# Substitutions in a minibinder against a DUF2384 protein

The target was a DUF2384 domain-containing protein from Oxalobacteraceae: MTSATASKIPLPELESAIETLAIQVFKMVQESGNPAGFDASSWVRHWIHLPLPALGGKTPASYLSSSEGRRFISNVLAMTQSGAYA

The starting design was a 93-residue minibinder: GPERIREMAKKVKDFIVKTIGEDSQDYRALELLLAPSIKRVIELAEKEEVTEEEEKEGLDILAFILFIPYLLFLPNDEETIKEYREIMKEILQ

The predicted pose of the binder on its target:
Amino acid sequence: MTSATASKIPLPELESAIETLAIQVFKMVQESGNPAGFDASSWVRHWIHLPLPALGGKTPASYLSSSEGRRFISNVLAMTQSGAYA
Amino acid sequence: GPERIREMAKKVKDFIVKTIGEDSQDYRALELLLAPSIKRVIELAEKEEVTEEEEKEGLDILAFILFIPYLLFLPNDEETIKEYREIMKEILQ
Repeated sequence: MTSATASKIPLPELESAIETLAIQVFKMVQESGNPAGFDASSWVRHWIHLPLPALGGKTPASYLSSSEGRRFISNVLAMTQSGAYA
Repeated sequence: GPERIREMAKKVKDFIVKTIGEDSQDYRALELLLAPSIKRVIELAEKEEVTEEEEKEGLDILAFILFIPYLLFLPNDEETIKEYREIMKEILQ
């Protein structure tokens, strides 16, 4: 099961990846101008376990074991900003 | 015209609400991440007239607003993905 596979990442490395993504999301939503009540860290912990169609049914968590996978997931989130002002 | 922007905006919103739920933290994340895009679509949809460029802008932004939930949130089931693709096709035709 994909979630079980993702849990093989060492816990300190997983927590570091979550913290990095949470900081990124926090900065992104702060730029929206009204982030009141939104907990970026809580949302990231939830979101990384969602099986996504864009990832072929894999979860973001399943990518966090490598630096390339972490960069890919960071870029996925960043795409929300690249088209926001089109 | 702005009527097509309004029509497509309703379809996109109804789909997102149906699939993610208006009370969810995922919907809140979407609102925050897409706030400038949502604001611009509303501005265009409220005009009495739009240029061809403004209509294309509005529809392109709506395509983007629909794409982001597919990227970040949508359930991985065939019926939801099929509906997403049908709405996207309608926006882009």

All structures and outcomes here were computed rather than measured, with each effect judged by comparing predicted interfaces.

The first design changed binder serine 37 to aspartate and aspartate 60 to alanine. In this variant, predicted recognition of the target was better. Ser37, on helix 2, had hydrogen bonded to the backbone of target Ala84, whereas Asp37 found no steady partner. Position 60 had none before or after, so the contacts did not explain the gain. Both substitutions were carried forward as the current lead.

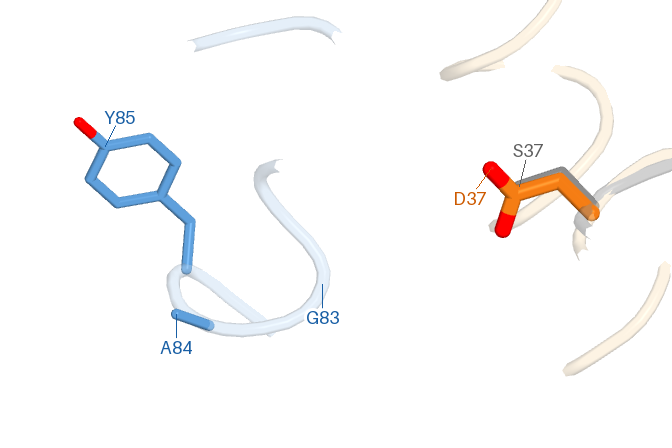
Serine 37 to aspartate, with the old side chain in gray, the new in orange, and target Gly83, Ala84 and Tyr85 in blue. These views use one predicted model apiece and draw its polar contacts as dashes; the discussion ignores those that don't recur across predictions.

Changing leucine 71 to aspartate greatly weakened predicted affinity. Leu71, on binder helix 3, had rested against target Val76 and Met79. Asp71 instead met target Ala54, forming a hydrogen bond between backbones, and binder Phe67, Tyr70 and Leu72 lost interactions too. A charged group probably suited that nonpolar patch poorly, and leucine stayed.

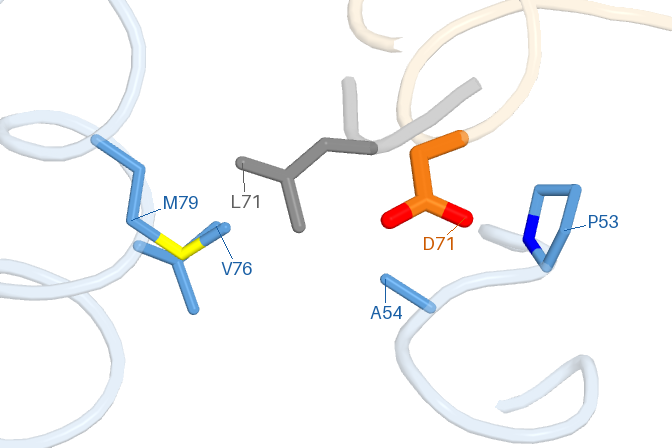
Leucine 71 to aspartate, with target Pro53, Ala54, Val76 and Met79.

Next came isoleucine 68 to threonine. Relative to the current lead, modelled affinity was sharply lowered. Ile68, on helix 3, had packed against target Thr80, but the new design could not be placed reliably on the target. Threonine is similarly branched but smaller and polar, which suggested that branching alone was not enough.

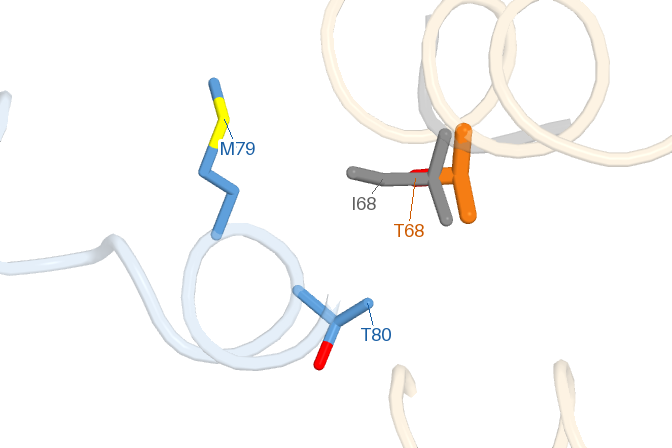
Isoleucine 68 to threonine, overlaid on the earlier design's pose, with target Met79 and Thr80.

The binding prediction for isoleucine 68 to glycine was a large loss. With the side chain that had met target Thr80 removed, no dependable arrangement of the complex emerged. Glycine offers little packing surface and tends to loosen helices, and either could have mattered.

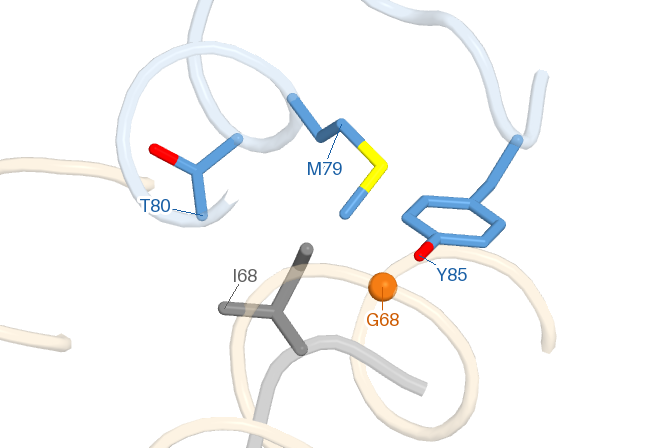
Isoleucine 68 to glycine, with target Met79, Thr80 and Tyr85.

In the phenylalanine 73 to valine variant, predicted recognition was better. Phe73, on helix 3, had lain against target Trp43 and Trp47, while Val73 only grazed those rings and target Leu50 and Leu52. Lighter contact did not itself explain the gain, though a smaller nonpolar group may have fitted more easily beside the bulky tryptophans. This design became the current lead.

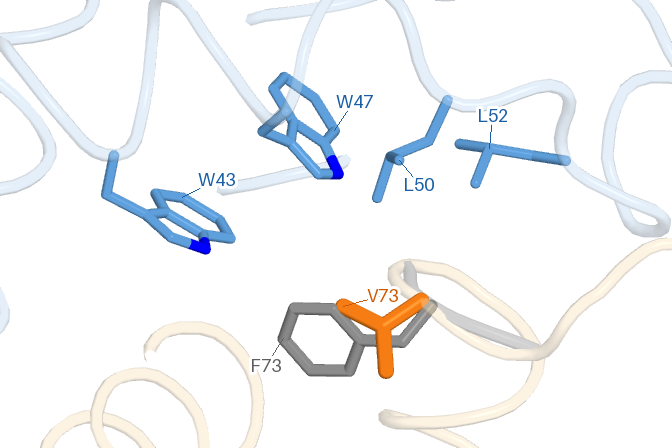
Phenylalanine 73 to valine, with target Trp43, Trp47, Leu50 and Leu52.

Changing aspartate 26 to glutamine together with phenylalanine 64 to tryptophan greatly weakened expected affinity. Asp26, on helix 2, had hydrogen bonded to target Trp43 and His46, and Phe64, on helix 3, had leaned on target Thr80. The new design's placement was uncertain. Either the lost charge or the larger ring could have been responsible, and neither substitution was kept.

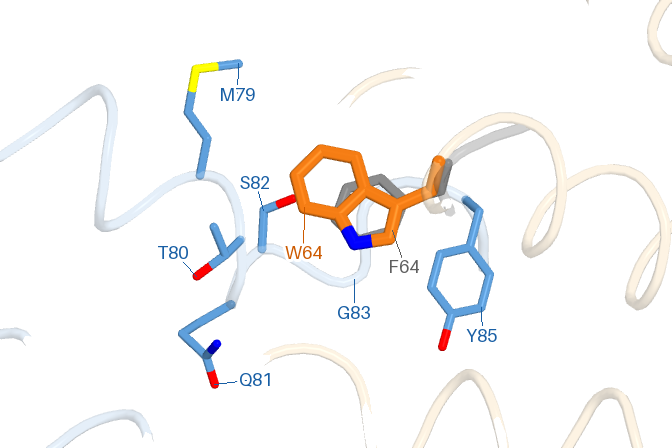
Phenylalanine 64 to tryptophan, overlaid on the earlier design's pose, with target Met79, Thr80, Gly83 and Tyr85.

Another design changed glutamate 52 to proline. Against the current lead, computed affinity was neither clearly raised nor lowered. Neither residue at this helix 3 position made lasting contact with the target. Proline often disrupts helices but appeared tolerated here. The current lead kept its glutamate.

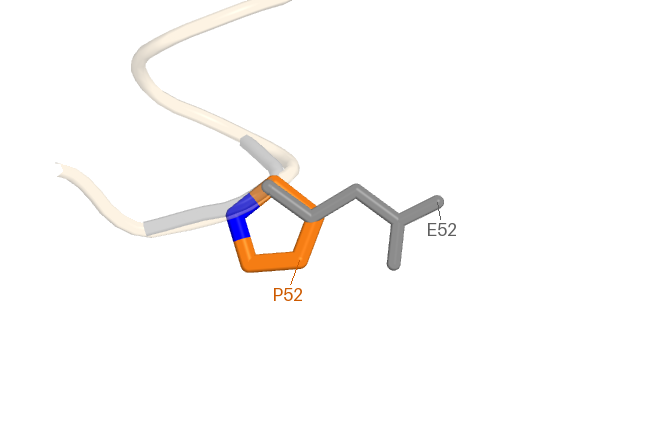
Glutamate 52 to proline, with no target residue near enough to draw.

For glutamine 25 to arginine with tyrosine 70 to lysine, the binding prediction was a large loss. Gln25, on helix 2, had rested on target Trp43 and His46, and Tyr70, on helix 3, on target Pro53 and Ala54. No trustworthy pose emerged afterward. Long, positively charged side chains may have suited these surfaces poorly, but their separate effects were unknown.

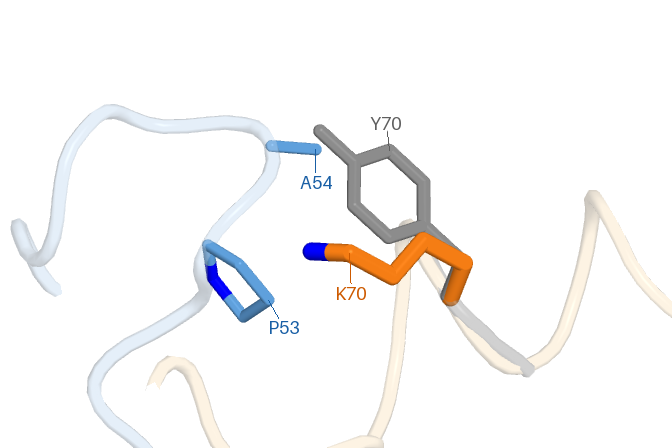
Tyrosine 70 to lysine, overlaid on the earlier design's pose, with target Pro53 and Ala54.

In the variant combining phenylalanine 64 to methionine and asparagine 76 to aspartate, modelled recognition was poorer. Met64 touched target Tyr85 rather than Thr80, while Asp76, in a binder loop, retained asparagine's contact with target Pro53. The cost could have come from trading a rigid ring for a flexible chain, or from the added charge.

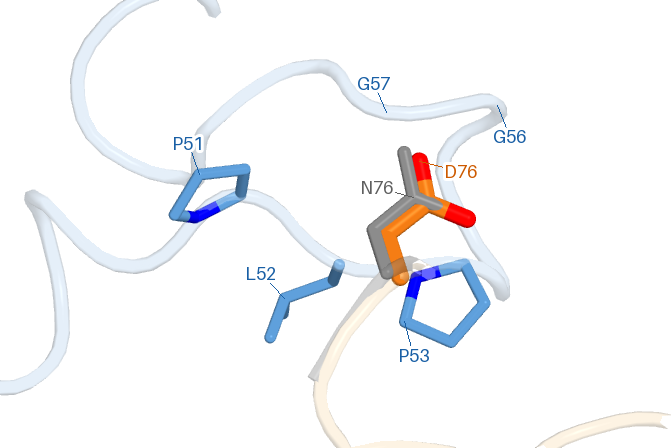
Asparagine 76 to aspartate, with target Pro51, Leu52, Pro53, Gly56 and Gly57.

Pairing glutamine 25 to alanine with aspartate 26 to tyrosine severely weakened predicted affinity. Both original residues had engaged target Trp43 and His46, and without them the binder could not be positioned with confidence. Alanine has little reach, and tyrosine is a bulky replacement for a compact hydrogen bond acceptor, so either might have upset this patch.

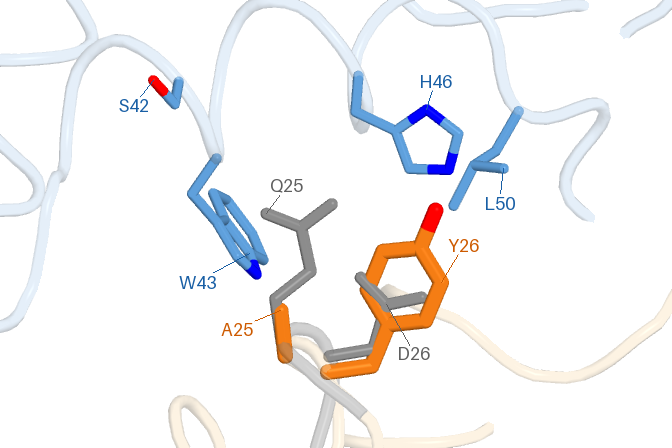
Aspartate 26 to tyrosine and glutamine 25 to alanine, with target Ser42, Trp43, His46 and Leu50.

Then came tyrosine 70 to phenylalanine with isoleucine 81 to alanine. Relative to the current lead, expected affinity was lowered. Phe70 still met target Pro53 but no longer Ala54, which binder Leu71 now touched. On helix 4, Ala81 lost the contact that isoleucine had made with target Pro53. Thinner packing around this target loop was a plausible cause, though neither substitution was tested alone.

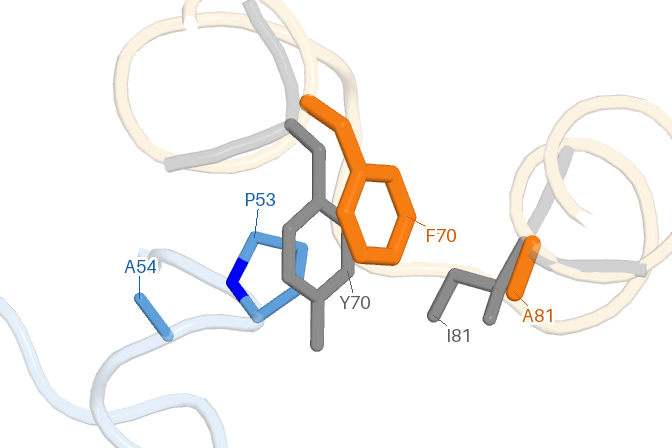
Tyrosine 70 to phenylalanine and isoleucine 81 to alanine, with target Pro53 and Ala54.

The computed binding result for isoleucine 68 to leucine was a large loss. Leu68 still reached target Thr80, but binder Leu33 lost its backbone hydrogen bond to target Gln81. Leucine matches isoleucine in size and nonpolar character but branches farther from the backbone, so precise shape seemed to matter.

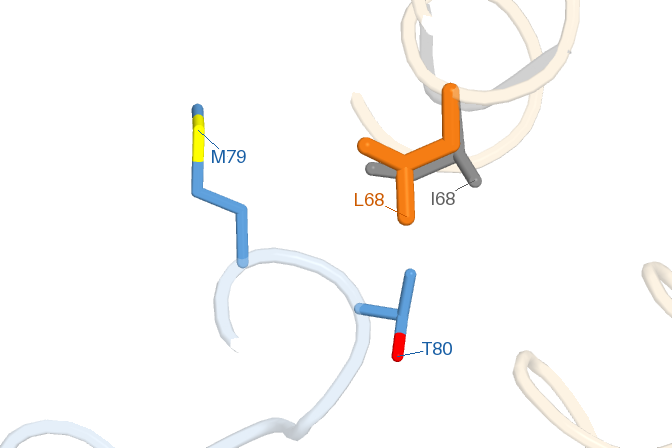
Isoleucine 68 to leucine, with target Met79 and Thr80.

In the aspartate 37 to asparagine variant, predicted recognition was essentially intact. Asp37 had only brushed target Thr80, and Asn37 made similarly faint contact with target Gly83 and Ala84. The negative charge therefore appeared dispensable, although the current lead retained it.

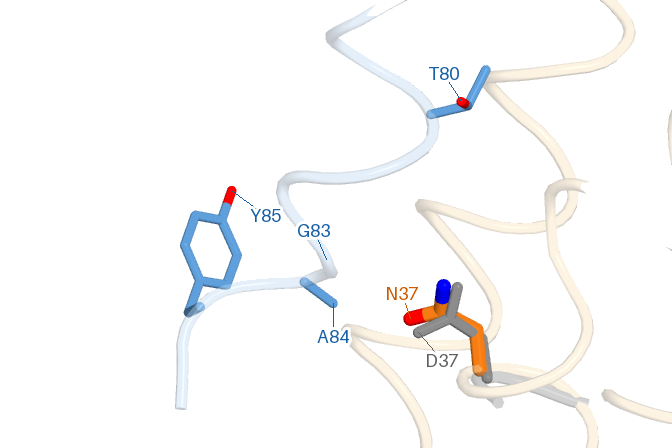
Aspartate 37 to asparagine, with target Thr80, Gly83, Ala84 and Tyr85.

Changing asparagine 76 to tyrosine left modelled affinity about where it was. Asn76 had touched target Pro53, whereas the larger Tyr76 spread across target Pro51, Leu52, Pro53, Gly56 and Gly57 and hydrogen bonded to the Gly56 backbone. Binder Phe64 also picked up target Gly83. The extra contact brought no clear advantage, and the substitution was not kept.

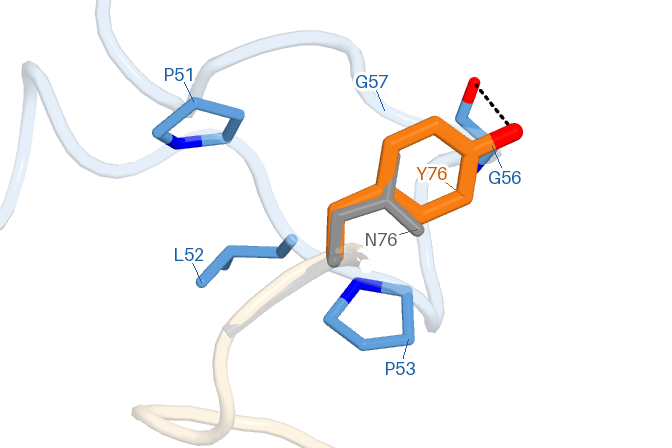
Asparagine 76 to tyrosine, with target Pro51, Leu52, Pro53, Gly56 and Gly57.

The next design changed leucine 72 to phenylalanine. Compared with the current lead, predicted affinity was much lower. Leu72, on helix 3, had packed against target Trp47 and hydrogen bonded to it through the binder backbone. Phe72 instead met target Val76, Leu77 and Thr80. That new packing apparently could not replace the interaction with the tryptophan.

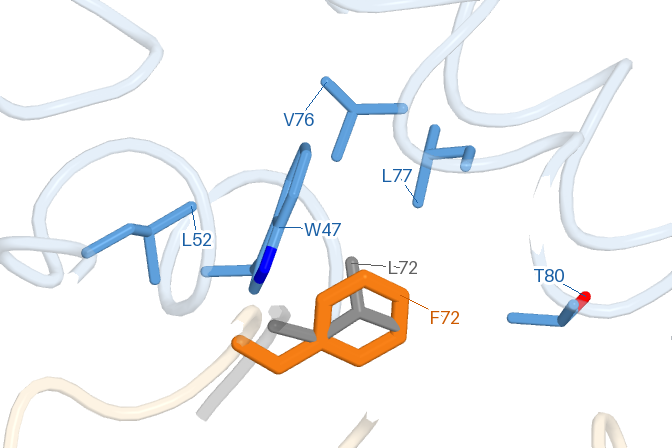
Leucine 72 to phenylalanine, with target Trp47, Leu52, Val76, Leu77 and Thr80.

The binding prediction for isoleucine 68 to glutamine was a large loss. Gln68 preserved the contact with target Thr80, and binder Leu74 gained one with target Pro53, so the contacts alone gave no explanation. Alongside threonine, glycine and leucine, this result suggested a need for isoleucine's combination of nonpolar bulk and branching near the backbone.

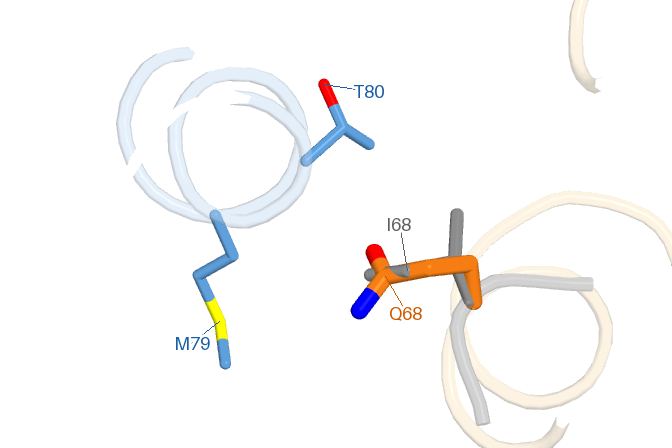
Isoleucine 68 to glutamine, with target Met79 and Thr80.

The best design overall carried serine 37 to aspartate, aspartate 60 to alanine and phenylalanine 73 to valine. It was predicted to bind far better than the starting design, and its interface was modelled with confidence.

Its sequence was: GPERIREMAKKVKDFIVKTIGEDSQDYRALELLLAPDIKRVIELAEKEEVTEEEEKEGLAILAFILFIPYLLVLPNDEETIKEYREIMKEILQ

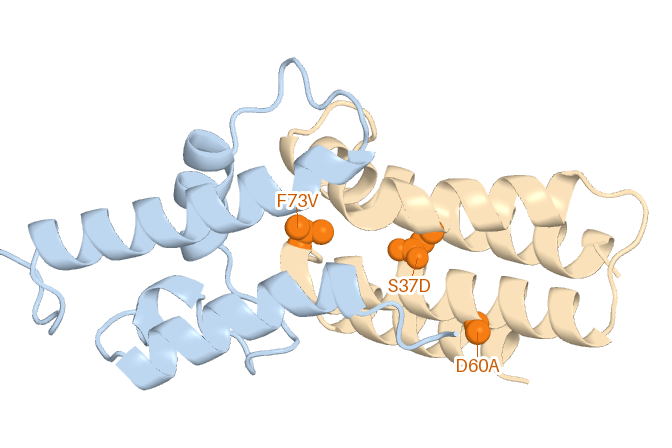
The whole final complex, with the target in pale blue, the binder in pale orange, and binder Asp37, Ala60 and Val73 as orange spheres.

For this target, the predictions favored closely fitted nonpolar side chains on binder helix 3: Ile68 against target Thr80, Leu71 against target Val76 and Met79, and Leu72 against target Trp47. At neighboring position 73, the smaller valine was preferred to phenylalanine. With less certainty, because these positions changed only in pairs, they favored polar Gln25 and Asp26 beside target Trp43 and His46, aromatic Phe64 on target Thr80, and bulky Tyr70 and Ile81 around target Pro53. Binder Ala29, Leu32, Leu33, Ala35 and Phe67 supplied further nonpolar packing but were never varied.

The predictions argued against replacing binder Ile68, even with leucine, putting a negative charge at position 71, or enlarging position 72 to an aromatic ring. Positions 37, 52 and 76 each tolerated a single substitution, but a wider footprint at position 76 did not improve predicted binding.